# A helical minibinder against a cyanobacterial dioxygenase

The target, a putative extradiol-family dioxygenase from Cyanophyceae: MYNVAIAKPVIDNNQNHAVESNSKTAKQIFHLSLSALNIEDTRNFYELNFACNVRRITKSGKGIHIDFFGHQLTFVEVTPEKHQQVCEQNEHGSPLVHFGAALPYYLWFNLKERLERNNVSFCIKPHLKFEGEQHEHYVMFVKDPSGNAIELKSFTHTNDWL

The starting minibinder: MISALRDIANSMSNPELREMLEEIIEYLESVMEEGGSLSDDFAEDVYDFFSALVRIYRNGSSDSEHRLRPLLRGFLEYLRKVSP

The two are predicted to dock like this:
Amino acid sequence: MYNVAIAKPVIDNNQNHAVESNSKTAKQIFHLSLSALNIEDTRNFYELNFACNVRRITKSGKGIHIDFFGHQLTFVEVTPEKHQQVCEQNEHGSPLVHFGAALPYYLWFNLKERLERNNVSFCIKPHLKFEGEQHEHYVMFVKDPSGNAIELKSFTHTNDWL
Amino acid sequence: MISALRDIANSMSNPELREMLEEIIEYLESVMEEGGSLSDDFAEDVYDFFSALVRIYRNGSSDSEHRLRPLLRGFLEYLRKVSP
Repeated sequence: MYNVAIAKPVIDNNQNHAVESNSKTAKQIFHLSLSALNIEDTRNFYELNFACNVRRITKSGKGIHIDFFGHQLTFVEVTPEKHQQVCEQNEHGSPLVHFGAALPYYLWFNLKERLERNNVSFCIKPHLKFEGEQHEHYVMFVKDPSGNAIELKSFTHTNDWL
Repeated sequence: MISALRDIANSMSNPELREMLEEIIEYLESVMEEGGSLSDDFAEDVYDFFSALVRIYRNGSSDSEHRLRPLLRGFLEYLRKVSP
């Protein structure tokens, strides 16, 4: 059995979905689909280091849906060749493509401590950027087992950066 | 927990940071005095704040002020939003 409808990146534009939303503020989430080399390694990494809840694993075991700070991440297992083709642009240091979250400092700090405790390697070590400016923030980058880059930020002057 | 927060506040030398922490304590006492049990989400956020504060303050070096300020400011901002 395949859950093809859920694995599709395109959500059907069902007008009932838009109409059934009681409040736009309460029902909107961001989602992102990424490739992975190994679903079990991916699952273990996000559960251990981000304390993420796995919401669903496809019957084939080739797809996984994770709750990442209230957003939906989907990982689809692909061959190394396909994964490398998608990621070829980021072999020289800072990744061109990344995702992440901006967190209140207490969460960012606790996450940093967990990553350090678990010996996760930072591709960009925790540090403060734009010190003294309005958009001053702490930042750190890690990579998951497939090399997907994750940026975690904490703005020092406000929690409400959009 | 409130007792531990007060001990930390009383030992802070920076009056601005101490005042921020005292505002946090006053808010938490007010919520608890209203007889409400904390929601699971709110209690988790309070615990996470407390854990970070203890680690930064009690285990930090003499230059922990640069981490304490965003910690306290960020949690105060959170508290003001959940209780408009």

The site combines a target helix, bearing Tyr105, Tyr106, Leu107, Phe109, Asn110 and Glu113, with the strand residue Tyr138 and a loop running from Thr156 to Asp160. Binder helix 3 lies against the target helix, while helix 4 reaches the tyrosines and the loop. All substitutions are in the 84-residue binder, so higher residue numbers always belong to the target.

Every structure and outcome here comes from computation, with no assay behind it. Each variant is compared with the parent sequence, the best design up to that point.

## Around the target's tyrosines

The first variant combines R67K and Y78T, and predicted binding is essentially unchanged. Lys67 rests against target Tyr105, as the arginine did. Tyr78 only grazed Tyr106 and Asn159, whereas the threonine hydrogen-bonds to both in a shifted pose. These bonds bring no net gain, and the starting design remains the parent sequence.

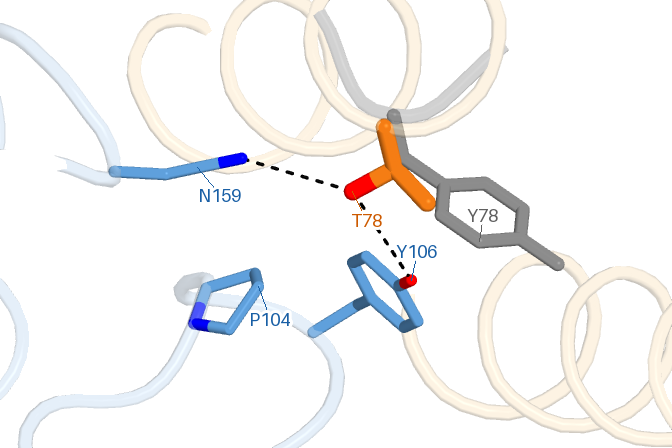
Y78T near target Pro104, Tyr106 and Asn159 (blue), with the old side chain gray, the new one orange and the old binder laid onto the new pose. Here and below, any dashes link polar atoms that lie close in one sampled model; only those that persist from model to model count as bonds in the text.

With D48F and Y78H, the design is predicted to bind more tightly. Asp48 in helix 3 held a charge against target Tyr106 and Leu107. Phenylalanine keeps those contacts and the backbone hydrogen bond to Asn110, and also packs against target Ala5, Ile6 and Asn110. A ring plausibly suits this largely nonpolar patch better. His78 remains marginal, but the pose shifts and binder Asp45 gains a hydrogen bond to Tyr106, so neither substitution can take sole credit. Both enter the parent sequence.

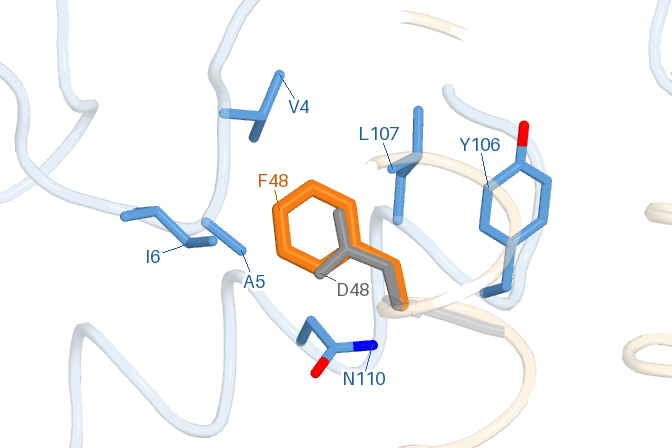
D48F among target Ala5, Ile6, Tyr106, Leu107 and Asn110, with the old binder laid onto the new pose.

P70V and E77D, both in helix 4, leave predicted binding about the same. Val70 keeps the proline's contacts with Tyr105 and Thr156 and adds Tyr138. The shorter Asp77 loses the glutamate's hydrogen bonds to Thr158 and Asn159. Gains and losses may cancel, and neither substitution is kept.

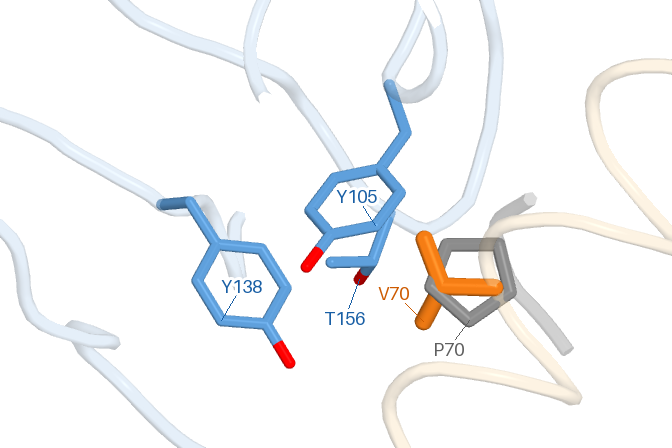
P70V beside target Tyr105, Tyr138 and Thr156.

The variant carrying F48M, H66Y and E77L comes out far behind in the prediction and is dropped. Met48 still meets the target helix but loses target Ala5 and Ile6. Tyr66 lies against Leu128 and Tyr138, without the earlier backbone hydrogen bond to Tyr138. Leu77 touches Thr158, but its side chain cannot hydrogen-bond to the loop. Any of these losses could contribute.

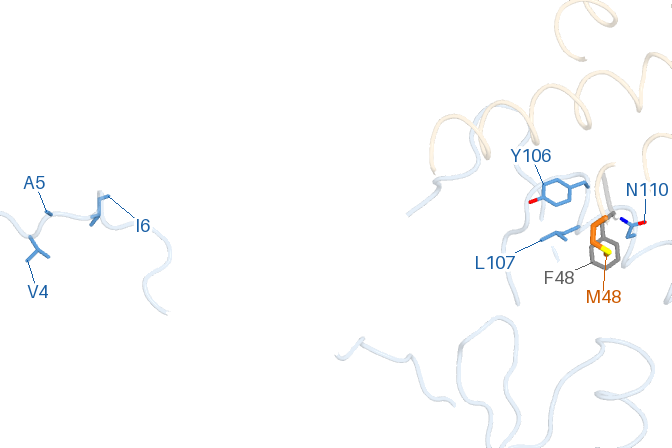
F48M among target Ala5, Ile6, Tyr106, Leu107 and Asn110.

## Both sides of the target helix

Together, S51R, R67K and L71A improve predicted binding. Ser51 scarcely reached Asn110, while the longer arginine hydrogen-bonds to it and forms a salt bridge with Glu113, despite the nearby positive charge of Arg117. Lys67 preserves the contact with Tyr105, and Ala71 keeps Tyr105 but gives up Tyr106. Elsewhere, binder Ala52 replaces Phe48 against Tyr106, and Arg73 gains a hydrogen bond to Asn159. The salt bridge is a plausible cause, though it is not tested alone. All three substitutions join the parent sequence.

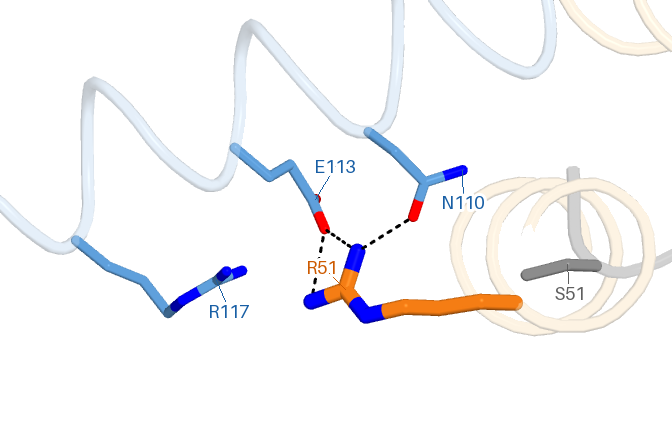
S51R beside target Asn110, Glu113 and Arg117.

## The target loop and the binder's periphery

Predicted binding is much weaker with E34Y, R73K and E77K, so the parent sequence stands. The variant has no reliable pose, leaving only the old contacts to reason from. Arg73 hydrogen-bonded to Asn159 and the backbone of Phe155 and Thr156, a network that lysine's single amino group probably cannot reproduce. E77K reverses the charge of another loop contact, while Glu34 had no stable target partner.

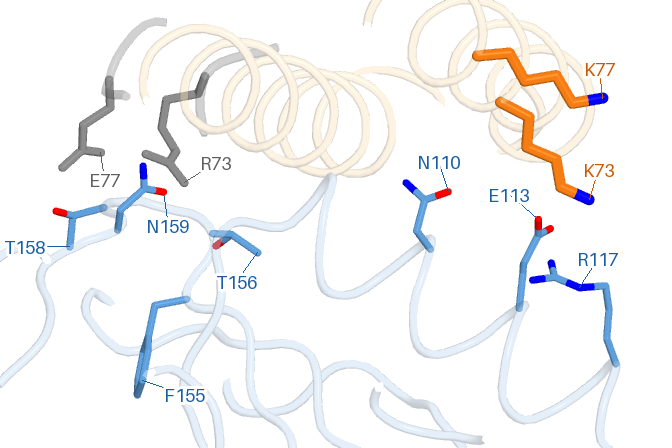
R73K and E77K near target Phe155, Thr156, Thr158 and Asn159, overlaid on the parent's pose.

E34K with D41L is expected to hurt greatly and is not retained. Neither Glu34 in helix 2 nor Asp41 in helix 3 steadily touched the target, so contacts do not explain the result.

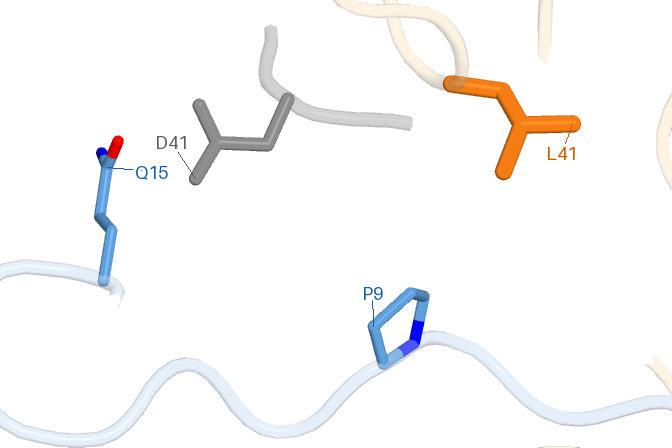
D41L with target Pro9 and Gln15, overlaid on the parent's pose.

A variant with Y27R, H66M and R80V is predicted to bind far more weakly and is set aside. Of the replaced residues, only His66 engaged the target, touching Glu131 and making a backbone hydrogen bond to Tyr138. Methionine may fit this polar edge poorly, but the new pose is too uncertain to tell.

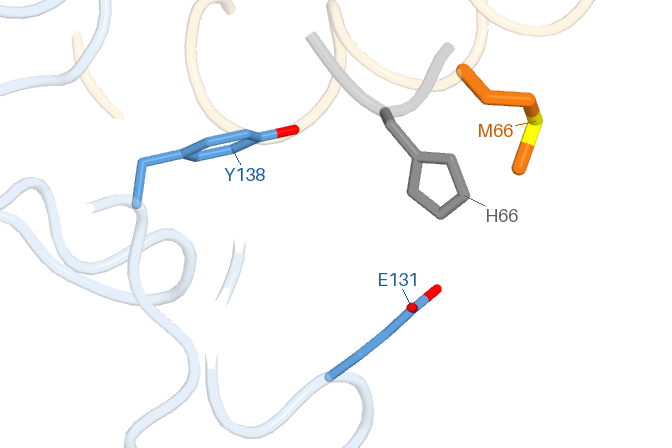
H66M near target Glu131 and Tyr138, overlaid on the parent's pose.

R55H and R73S sharply reduce predicted binding and are discarded. Arg55 lay across Phe109 and paired with Glu113, while Arg73 held the loop. No dependable pose emerges, but histidine and serine probably lack the reach and charge for these roles.

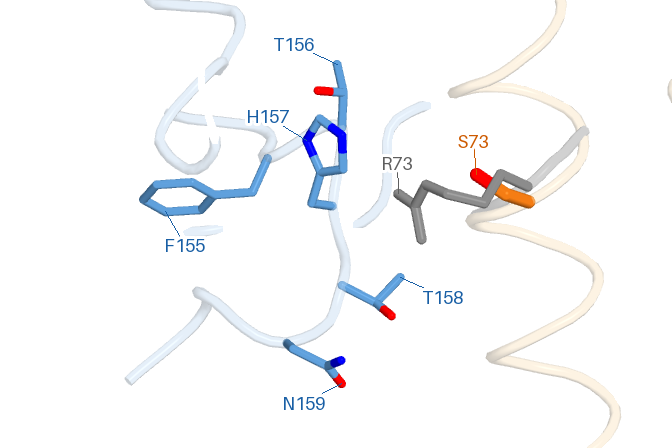
R73S beside target Phe155 through Asn159.

The pair G74S and L79P falls far behind the parent sequence in the prediction, with no settled pose. Gly74 approached Asn159 closely enough for a backbone hydrogen bond, so even serine may crowd the loop. Leu79 had no steady target contact, but proline could distort helix 4.

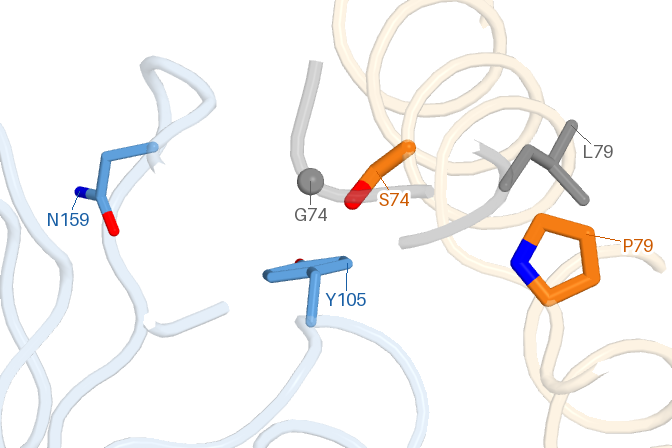
G74S and L79P with target Tyr105 and Asn159.

With Y27N and H78D, predicted binding is much reduced, and the parent sequence is retained. Tyr27 made no lasting target contact, and His78 only brushed Tyr106 and Asn159. These sparse contacts offer no clear explanation.

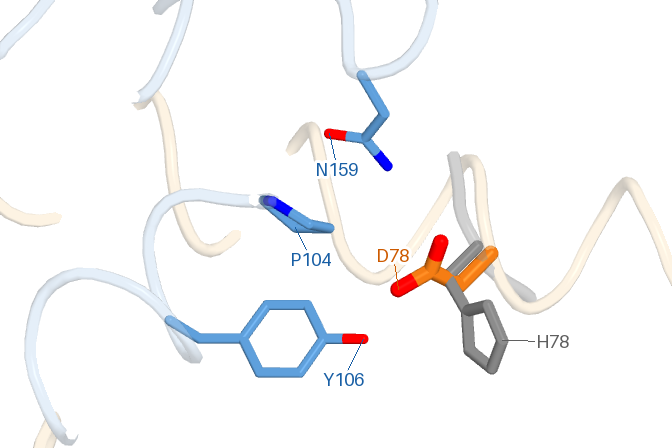
H78D near target Pro104, Tyr106 and Asn159, overlaid on the parent's pose.

## Along the contact faces of helices 3 and 4

S30F, R55N and A71S give far weaker predicted binding and are not adopted. A short, neutral asparagine cannot replace the salt bridge from Arg55 to Glu113, and serine brings a hydroxyl where Ala71 met Tyr105. Ser30 had no steady partner. Without a trustworthy pose, the cause remains open.

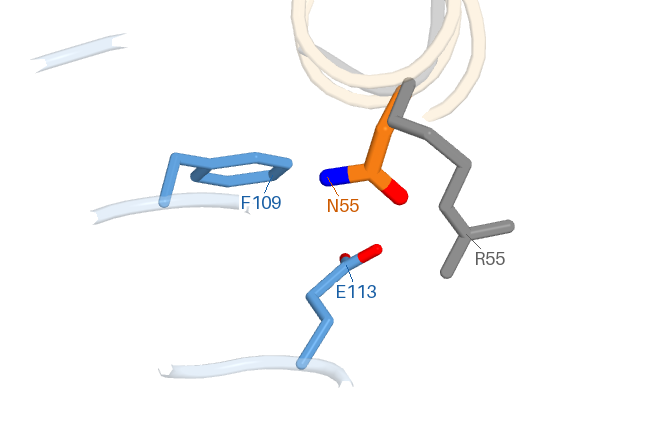
R55N near target Phe109 and Glu113, overlaid on the parent's pose.

Combining E34A, P70L and A71G is expected to hurt severely, and the parent sequence stays. Pro70 and Ala71 both sat against Tyr105, while Glu34 lay outside the interface. Valine was tolerated at position 70 in an earlier variant, but leucine may be too large. Glycine removes a contacting methyl group and may loosen the helix.

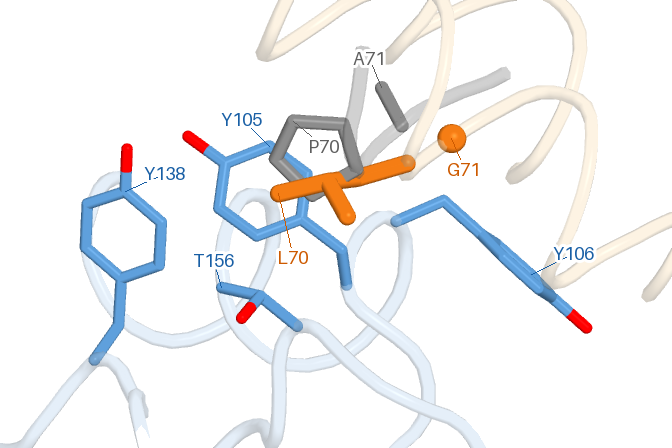
P70L and A71G among target Tyr105, Tyr106, Tyr138 and Thr156.

The variant with D45G, R73K and F75V is predicted to bind much more weakly and is rejected. Asp45 and Phe75 touched Tyr106 from different helices. Although the new pose is unresolved, shrinking both could uncover that ring while lysine disturbs the bonds to the loop.

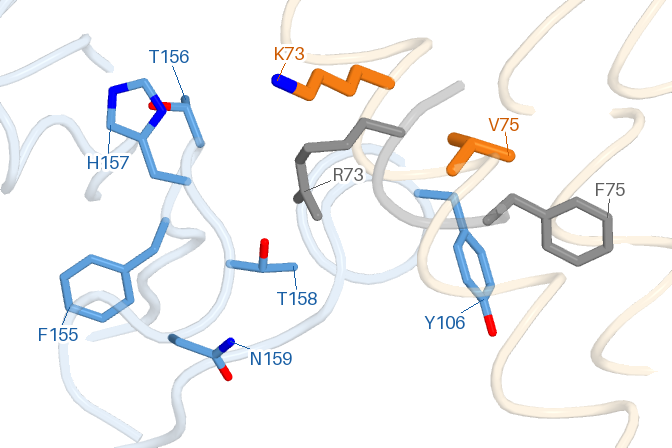
R73K and F75V with target Tyr106 and Phe155 through Asn159.

E23M, R73K and V82L put the design far behind the parent sequence in the prediction, with no reliable pose. Glu23 and Val82 had no stable target contacts, so suspicion falls on the loss of Arg73. Because lysine preserves the charge, the branched hydrogen-bonding group of arginine is probably what matters.

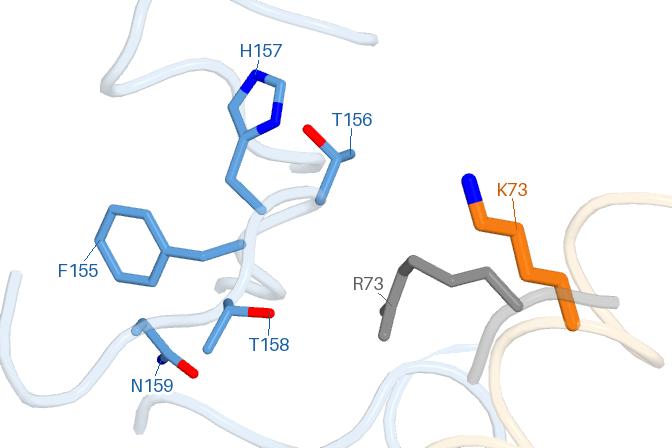
R73K beside target Phe155 through Asn159.

When R51A is paired with R55Y, predicted binding is far weaker, and neither is kept. Both salt bridges to Glu113 are removed, along with the side chain that hydrogen-bonded to Asn110. The pose is uncertain, but any packing of tyrosine against Phe109 appears insufficient to compensate.

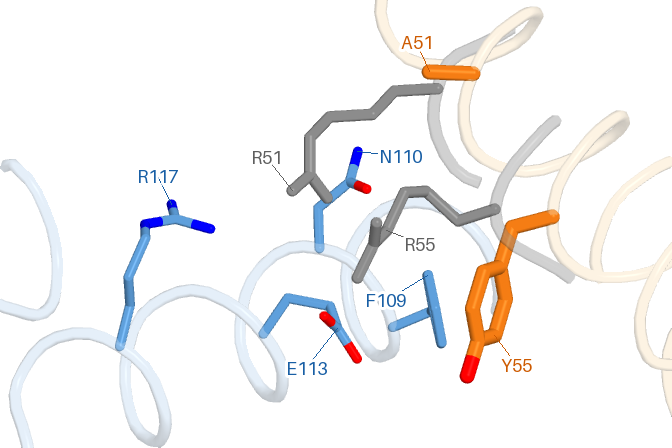
R51A and R55Y beside target Phe109, Asn110, Glu113 and Arg117.

## The whole interface

The best design carries D48F, S51R, R67K, L71A and Y78H. It has a confidently modelled interface and is predicted to bind far more tightly than the starting design.

Its sequence: MISALRDIANSMSNPELREMLEEIIEYLESVMEEGGSLSDDFAEDVYFFFRALVRIYRNGSSDSEHKLRPALRGFLEHLRKVSP

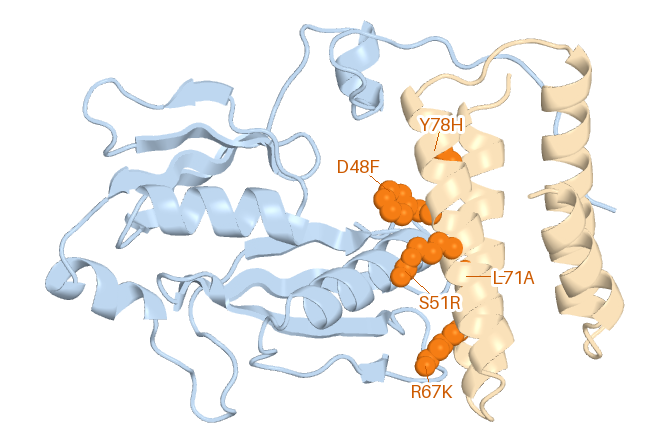
The final complex, with the target pale blue, the binder pale orange and side chains that differ from the start as orange spheres.

On binder helix 3, the predictions favor phenylalanine at 48 against target Leu107 and Asn110, and arginines at 51 and 55 facing Glu113. Nonpolar Phe49, Ala52 and Ile56, with Phe75 from helix 4, cover Tyr106 and Phe109.

On helix 4, they favor His66 beside Tyr138, compact residues at 70 and 71 against Tyr105, and Arg73, Gly74 and an acidic residue at 77 along the loop, where Lys81 pairs with Asp160. Position 67 accepts lysine or arginine.

The predictions argue against replacing Arg73, even with lysine, removing the partners of Glu113, or introducing proline or glycine into the contact helices. Positions outside the interface cannot be assumed safe to change. Because every variant combines substitutions, each single-position preference remains an inference.